# Fitting a minibinder to an Aeropyrum thioredoxin domain

The surface this binder covers is a patch of loops, helix and a little strand around a Cys-Pro-Ala-Cys motif, with leucine, valine and tryptophan side chains nearby and several arginines. It belongs to a thioredoxin domain-containing protein from Aeropyrum. The binder has 71 residues and meets it with two helices.

Target sequence: METKVPGPGSQHGIYVYNPEDGGWRLHRVDGGALDPKELGDGVVVVYFDNALCPACRLQDRYWLEVVSKYSGDSRVKFVVVLCDWFSQNCSSKAAAESFNHYRIGASPTIAVFAVKNGEVVYKEYLEGVRPSNIIQLYIDRALKAYTS

Starting binder: SERLRLEVIREFNRLFQEIAKRIDEFYENFVKKNVGSPEKRERIKKILDEFKRRIMDLFEEVLERILEILQ

Computed backbone of the complex, before any changes:
Amino acid sequence: METKVPGPGSQHGIYVYNPEDGGWRLHRVDGGALDPKELGDGVVVVYFDNALCPACRLQDRYWLEVVSKYSGDSRVKFVVVLCDWFSQNCSSKAAAESFNHYRIGASPTIAVFAVKNGEVVYKEYLEGVRPSNIIQLYIDRALKAYTS
Amino acid sequence: SERLRLEVIREFNRLFQEIAKRIDEFYENFVKKNVGSPEKRERIKKILDEFKRRIMDLFEEVLERILEILQ
Repeated sequence: METKVPGPGSQHGIYVYNPEDGGWRLHRVDGGALDPKELGDGVVVVYFDNALCPACRLQDRYWLEVVSKYSGDSRVKFVVVLCDWFSQNCSSKAAAESFNHYRIGASPTIAVFAVKNGEVVYKEYLEGVRPSNIIQLYIDRALKAYTS
Repeated sequence: SERLRLEVIREFNRLFQEIAKRIDEFYENFVKKNVGSPEKRERIKKILDEFKRRIMDLFEEVLERILEILQ
């Protein structure tokens, strides 16, 4: 379990934030791409994170601010998909397939999903380094879609 | 301007990738061929890993300052 954002030196894979201990738990390394529905109903915020990406190191700070802000809201789940560099340099099939499946072409990228009654009802992508208030705006929009 | 910010990010990421690759090639193609002691190889590898980490930190700092200008 990682207490800082998974990054350089971390095992590649799909991580889920655990608000109970404030850390990142390795969810899986193998299998297919992340399915936003596999974590149940709610808002799922996915950070496509490359360990060898300086821009991702800058994004980590804003990411953690947002994670902290929503850590008490059980409707919001935070996911990090970690490779060294997209599917081209990745030791996790699950993470590599996730980069490919969602056609992630920029680093960093954050995807925001809302899942309601087992269906994705909101989907947006944020490419590049985004400050916390922008990420929060999209989470709040996804929450509105989820609770409509 | 958002397109310009994305292009700057892509160029900085690419530049770091090139530098990291060249540092790795120095280890693989020079250090491993010319330094026979495994202990000395490991010590050099650690220095080069620290070098890459410090370069990434510098890239992060510079990128933040450039993006602040471009916002």

All structures and binding outcomes here are computer predictions, not measurements. Each round mutates the template, meaning the best binder so far, and is judged against it.

## Round 1: E2D/L6V

Q: What happens when two side chains at the start of helix 1 are shortened?

A: The pair is expected to hurt badly. In the template, binder E2 forms a salt bridge with target R130, and binder L6 rests against target E127. The variant cannot be placed reliably. Both replacements keep their chemical character, so lost reach may be the problem, though neither is tested alone.

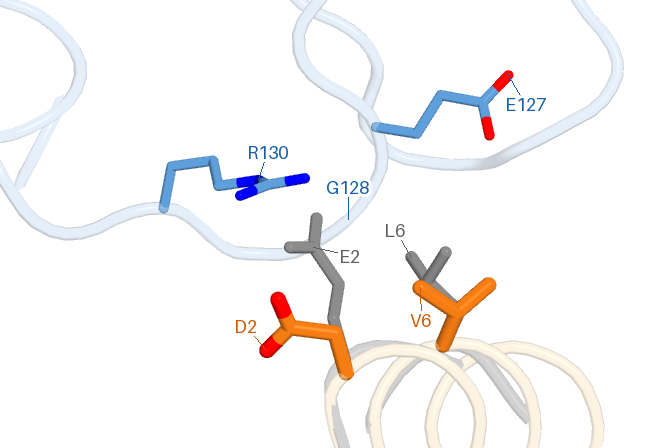
E2D/L6V near target E127, G128 and R130, with old side chains gray, new ones orange and target residues blue. These views use one predicted model apiece and draw its polar contacts as dashes; a bond that most other predictions lack is treated as absent in the text.

## Round 2: F16T

Q: How does threonine compare with phenylalanine at position 16 in helix 1?

A: This variant is predicted to bind far more weakly. Binder F16 lies against target L52 and P54, while with T16 the binding mode is uncertain. A small polar side chain probably cannot cover that nonpolar surface as a ring does.

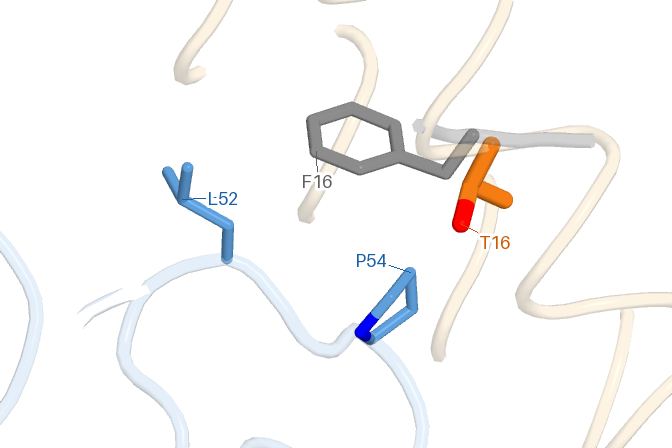
F16T beside target L52 and P54, overlaid on the template's pose.

## Round 3: I9V/E60H/L63K

Q: What follows from mutating one position in helix 1 and two in helix 2?

A: The combination is predicted to be very damaging. In the template, binder I9 touches target G128 and V129, E60 meets target R57 and L58, and L63 covers target A55. No dependable arrangement emerges for the variant. Burying a lysine against alanine could be costly, but any of the three mutations may contribute.

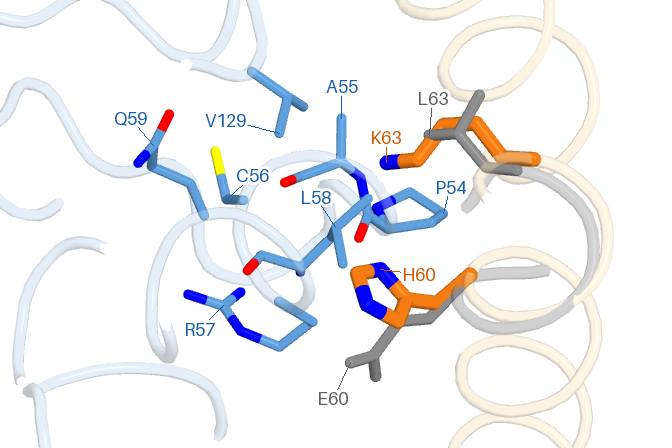
E60H/L63K near target A55, R57 and L58, overlaid on the template's pose.

## Round 4: N13F

Q: What does phenylalanine do in place of asparagine 13 in helix 1?

A: It is expected to hurt severely. Binder N13 hydrogen bonds to the backbone of target A55 and S107 and leans on target W85. Phenylalanine is bulkier and has no amide to make those bonds, which may explain why the variant's position is unresolved.

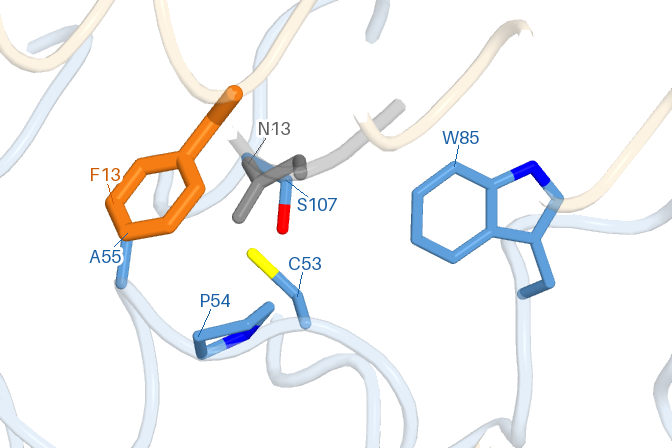
N13F among target C53, P54, A55, W85 and S107.

## Round 5: E2N/N13L/F16I

Q: How does the binder fare with these three mutations along helix 1?

A: Much weaker binding is predicted, with no trustworthy placement. Binder N2 lacks the charge that pairs with target R130, L13 lacks the amide that bonds to target A55 and S107, and I16 offers no ring to target L52 and P54. Their separate costs are unknown.

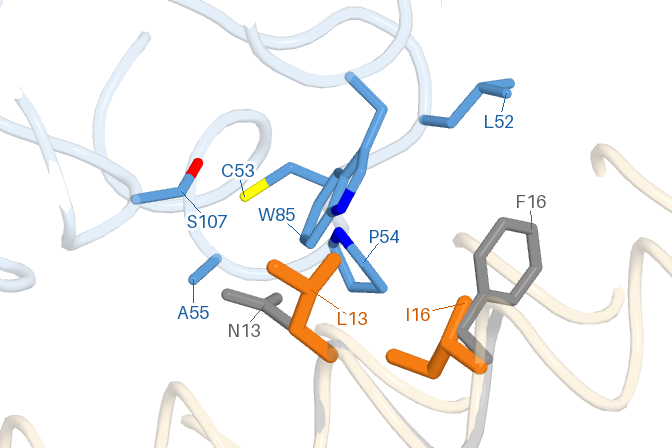
N13L/F16I near target L52, P54, A55 and S107, overlaid on the template's pose.

## Round 6: R10N

Q: What comes of asparagine at position 10 in helix 1?

A: The mutation is expected to hurt. Binder R10 has no lasting contact with the target, whereas N10 touches target G128 and V129 and hydrogen bonds to the V129 backbone. The binder also shifts. Its E2 trades the salt bridge with target R130 for a hydrogen bond to target Y62, its L6 moves from target E127 to P131, and its I9 leaves target G128 and gains target L58. The new contacts apparently do not repay those lost.

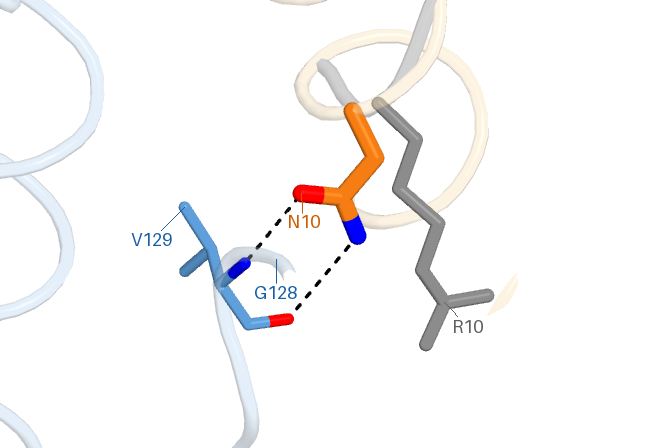
R10N beside target G128 and V129, with the template overlaid on the variant's pose.

## Round 7: Q17Y

Q: How does tyrosine compare with glutamine at position 17 in helix 1?

A: Tyrosine is predicted to be advantageous, and this variant becomes the template. Binder Q17 touches target W85 and hydrogen bonds to the backbone of target L52. Y17 gives up that bond but lies against both residues, while binder N13 and M56 gain contact with target C53. A broad ring seems to suit the leucine and tryptophan better than an amide does.

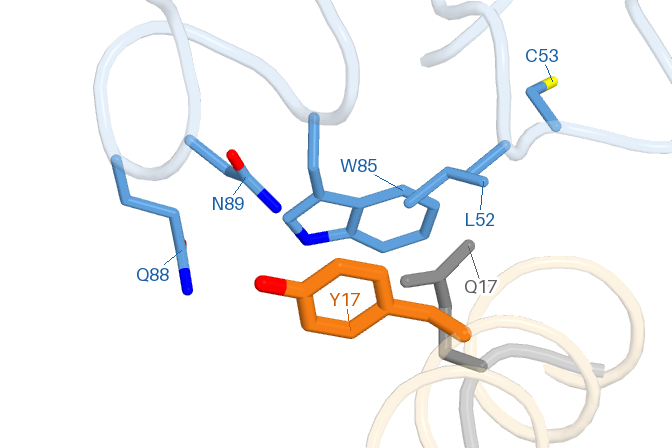
Q17Y near target L52, C53 and W85.

## Round 8: F59H

Q: What is the effect of histidine at position 59 in helix 2?

A: It is predicted to be highly damaging. Binder F59 sits against target P54, and the H59 variant has no well-defined place on the target. Histidine's smaller, more polar ring is probably a poor partner for proline's hydrocarbon surface here.

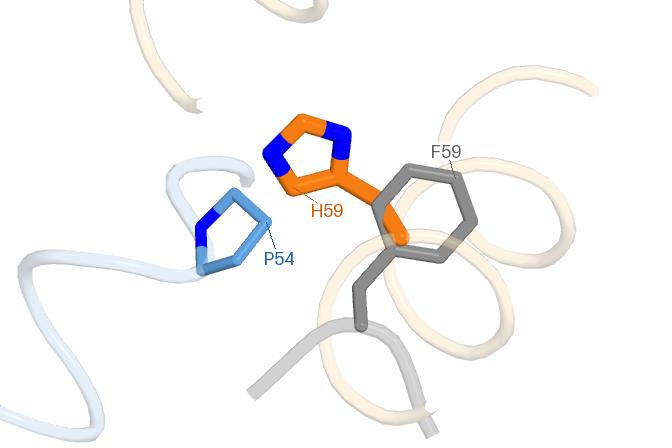
F59H next to target P54.

## Round 9: N13Y

Q: What happens with tyrosine at position 13?

A: The variant is predicted to bind much more weakly. Binder N13 now nestles among target C53, P54 and W85, keeping its bonds to the backbone of target A55 and S107. With Y13, the arrangement is uncertain. Like phenylalanine, tyrosine is probably too large, and its distant hydroxyl is unlikely to replace the amide.

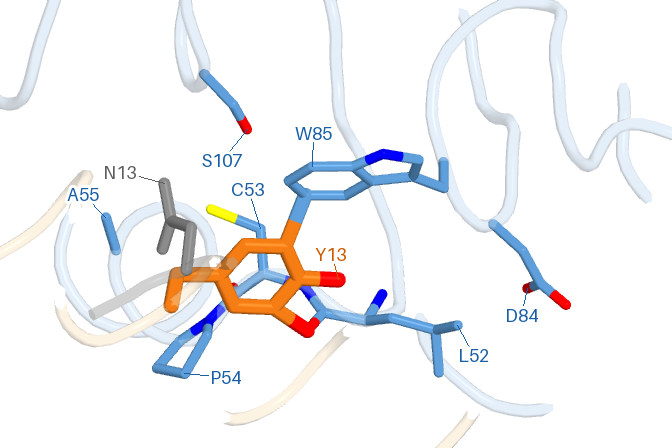
N13Y among target C53, P54, A55, W85 and S107.

## Round 10: M56W/E64R

Q: What do tryptophan and arginine bring to helix 2?

A: Together they are expected to hurt greatly. In the template, binder M56 lies along target L52, C53, P54 and R57, while binder E64 touches target L58 and forms a salt bridge with target R61. The variant cannot be positioned with confidence. W56 may crowd the site and R64 may repel the target's arginine; either could account for the result.

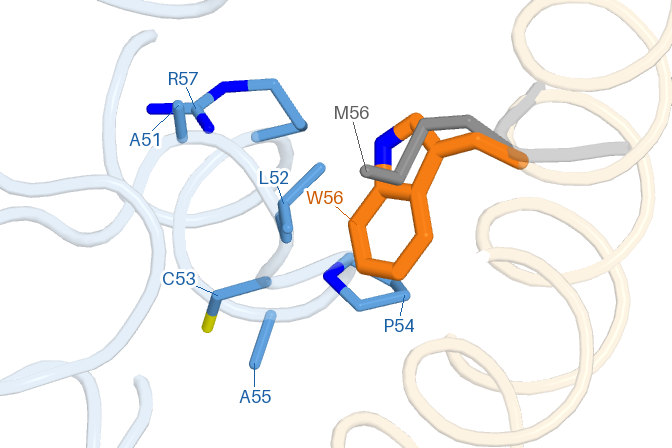
M56W near target L52, C53, P54 and R57, overlaid on the template's pose.

## Round 11: F59Y

Q: What does adding a hydroxyl to the ring at position 59 do?

A: A large loss of binding is predicted. The contact between binder F59 and target P54 gives way to an uncertain placement. Histidine and tyrosine both bring polar atoms here, which suggests that the spot needs a snug, fully nonpolar side chain.

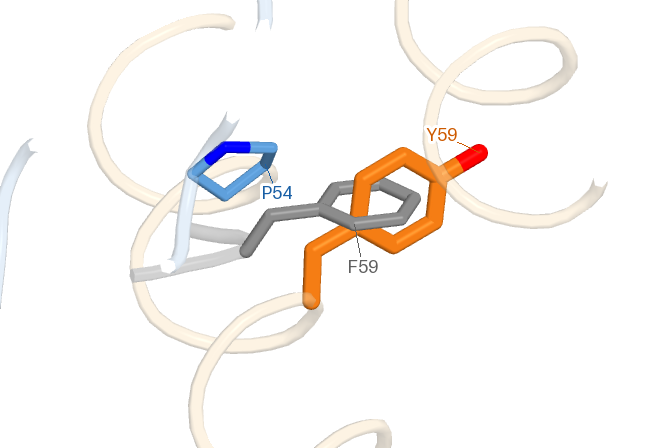
F59Y next to target P54.

## Round 12: F16Y/E60T

Q: How does the binder respond to tyrosine in helix 1 and threonine in helix 2?

A: The pair is expected to help, and both mutations join the template. Binder Y16 keeps phenylalanine's contacts with target L52 and P54, and binder T60 keeps glutamate's with target R57 and L58. These unchanged partners do not explain the gain, and neither mutation can be credited alone.

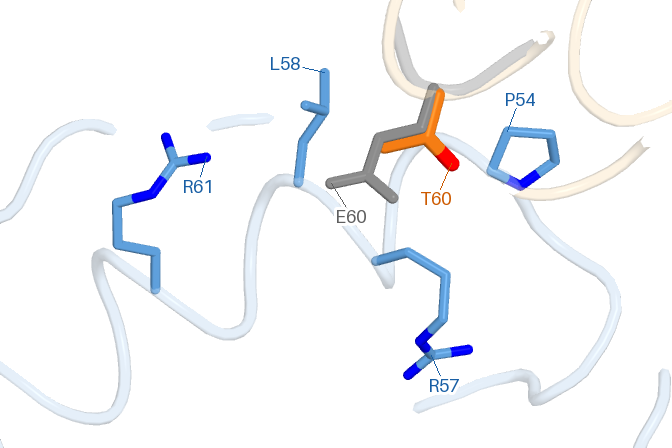
E60T beside target P54, R57, L58 and R61.

## Round 13: Y17Q

Q: What happens when position 17 returns to glutamine in the current template?

A: The reversal is predicted to be very damaging, so Y17 stays. Binder Q17 still touches target W85 and now hydrogen bonds to it, but loses tyrosine's contact with target L52. As in round 7, covering both residues appears to be worth more than a hydrogen bond.

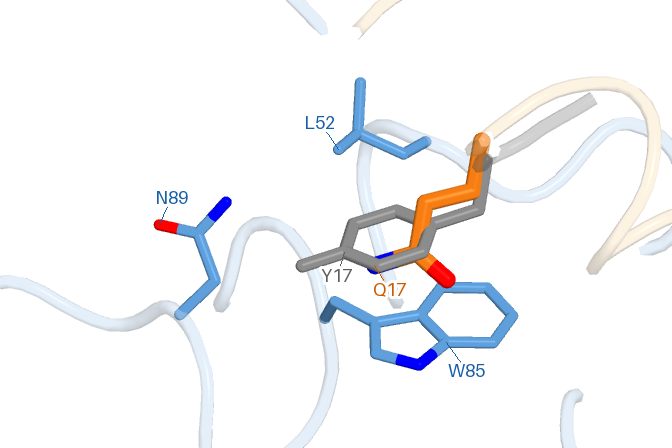
Y17Q near target L52, W85 and N89.

## Round 14: I9Q/F12I/M56Q

Q: What results from two glutamines and an isoleucine spread across both helices?

A: This variant is predicted to bind more tightly and takes over as the template. Binder Q9 keeps isoleucine's contacts with target G128 and V129, reaches target A55 and hydrogen bonds to the V129 backbone. Binder I12 settles against target P54, which F12 only grazes.

Binder Q56 retains methionine's contacts with target P54 and R57, gives up L52 and C53, and hydrogen bonds to the backbone of target A51. Elsewhere, binder T60 gains target P54 and binder L67 loses target V129. The backbone bonds and fuller coverage of the proline plausibly drive the gain, but the three mutations are only tested together.

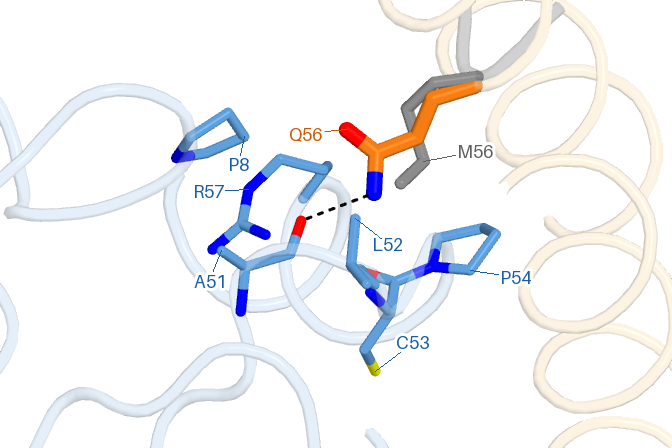
M56Q near target A51, L52, C53, P54 and R57.

## Round 15: R3E/K33P/L58E

Q: What is the effect of two glutamates and a proline at these binder positions?

A: They are predicted to be tolerated, with essentially no change, and the template stays as it is. Binder positions 3 and 33 in helix 1 and 58 in helix 2 make no persistent target contact before or after, which probably explains the result.

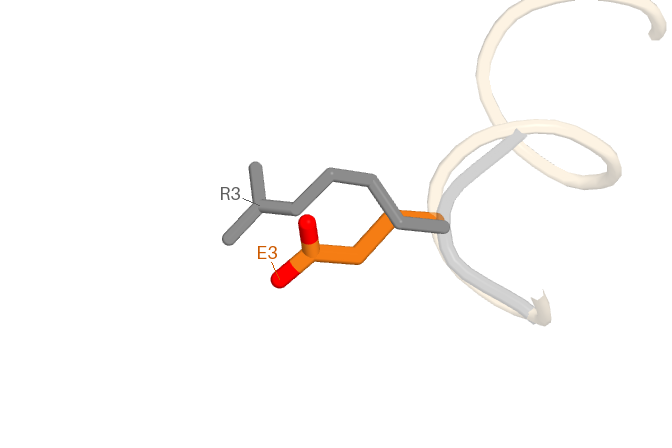
R3E, with no target residue close enough to be drawn.

## Round 16: R41Q

Q: What does removing the charge at position 41 in helix 2 do?

A: Predicted binding is about the same, and the mutation is not carried forward. Neither R41 nor Q41 on the binder engages the target consistently, so the charge seems to matter little to the interface.

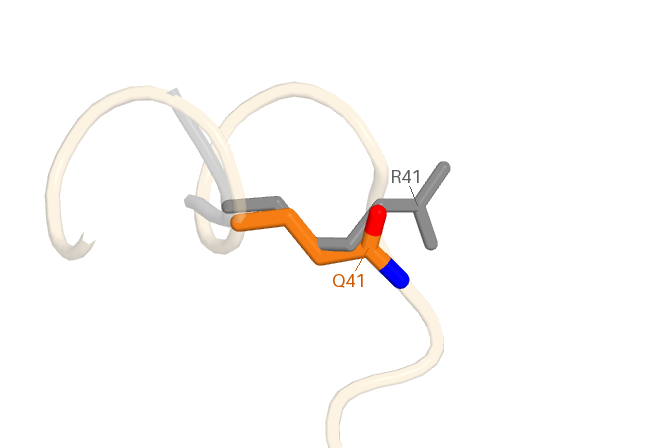
R41Q, with no target residue close enough to be drawn.

## What this target wants from a binder

The best design is the round 14 variant, carrying I9Q/F12I/F16Y/Q17Y/M56Q/E60T. It is predicted to bind far more tightly than the starting binder, and its interface is modelled with confidence.

Final binder: SERLRLEVQREINRLYYEIAKRIDEFYENFVKKNVGSPEKRERIKKILDEFKRRIQDLFTEVLERILEILQ

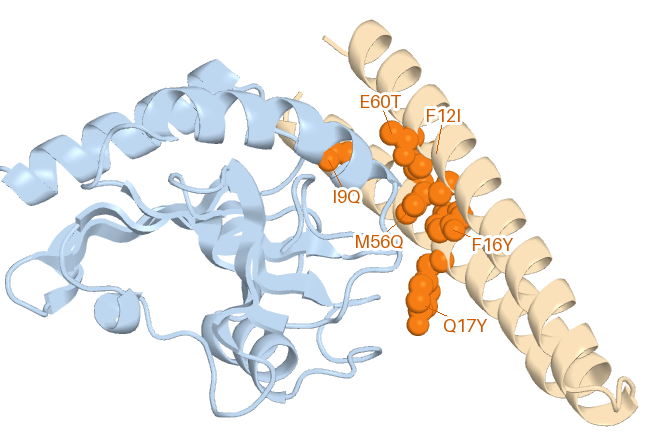
The final complex, with the target pale blue, the binder pale orange and side chains that differ from the start as orange spheres.

The predictions favor close coverage of target P54 and its neighbors. Binder I12, Y16 and F59 surround the proline, L63 covers target A55, and Y17 spans target L52 and W85. Single mutations support aromatic side chains at 16 and 17, and phenylalanine specifically at 59.

They also favor polar side chains that fit the target's backbone. The clearest case is binder N13, bonded to target A55 and S107. In the final model, binder Q9, Q56 and T60 bond to the backbone of target V129, A51 and P54, respectively, though each arrives with other mutations. Binder E2 and E64 pair with target R130 and R61, and binder L6 rests on target E127; these are altered only in combination, so their individual worth is less certain.

The predictions argue against bulky rings at binder position 13, threonine at 16, glutamine at 17, polar rings at 59 and asparagine at 10, where a new hydrogen bond comes with a shift of the whole binder.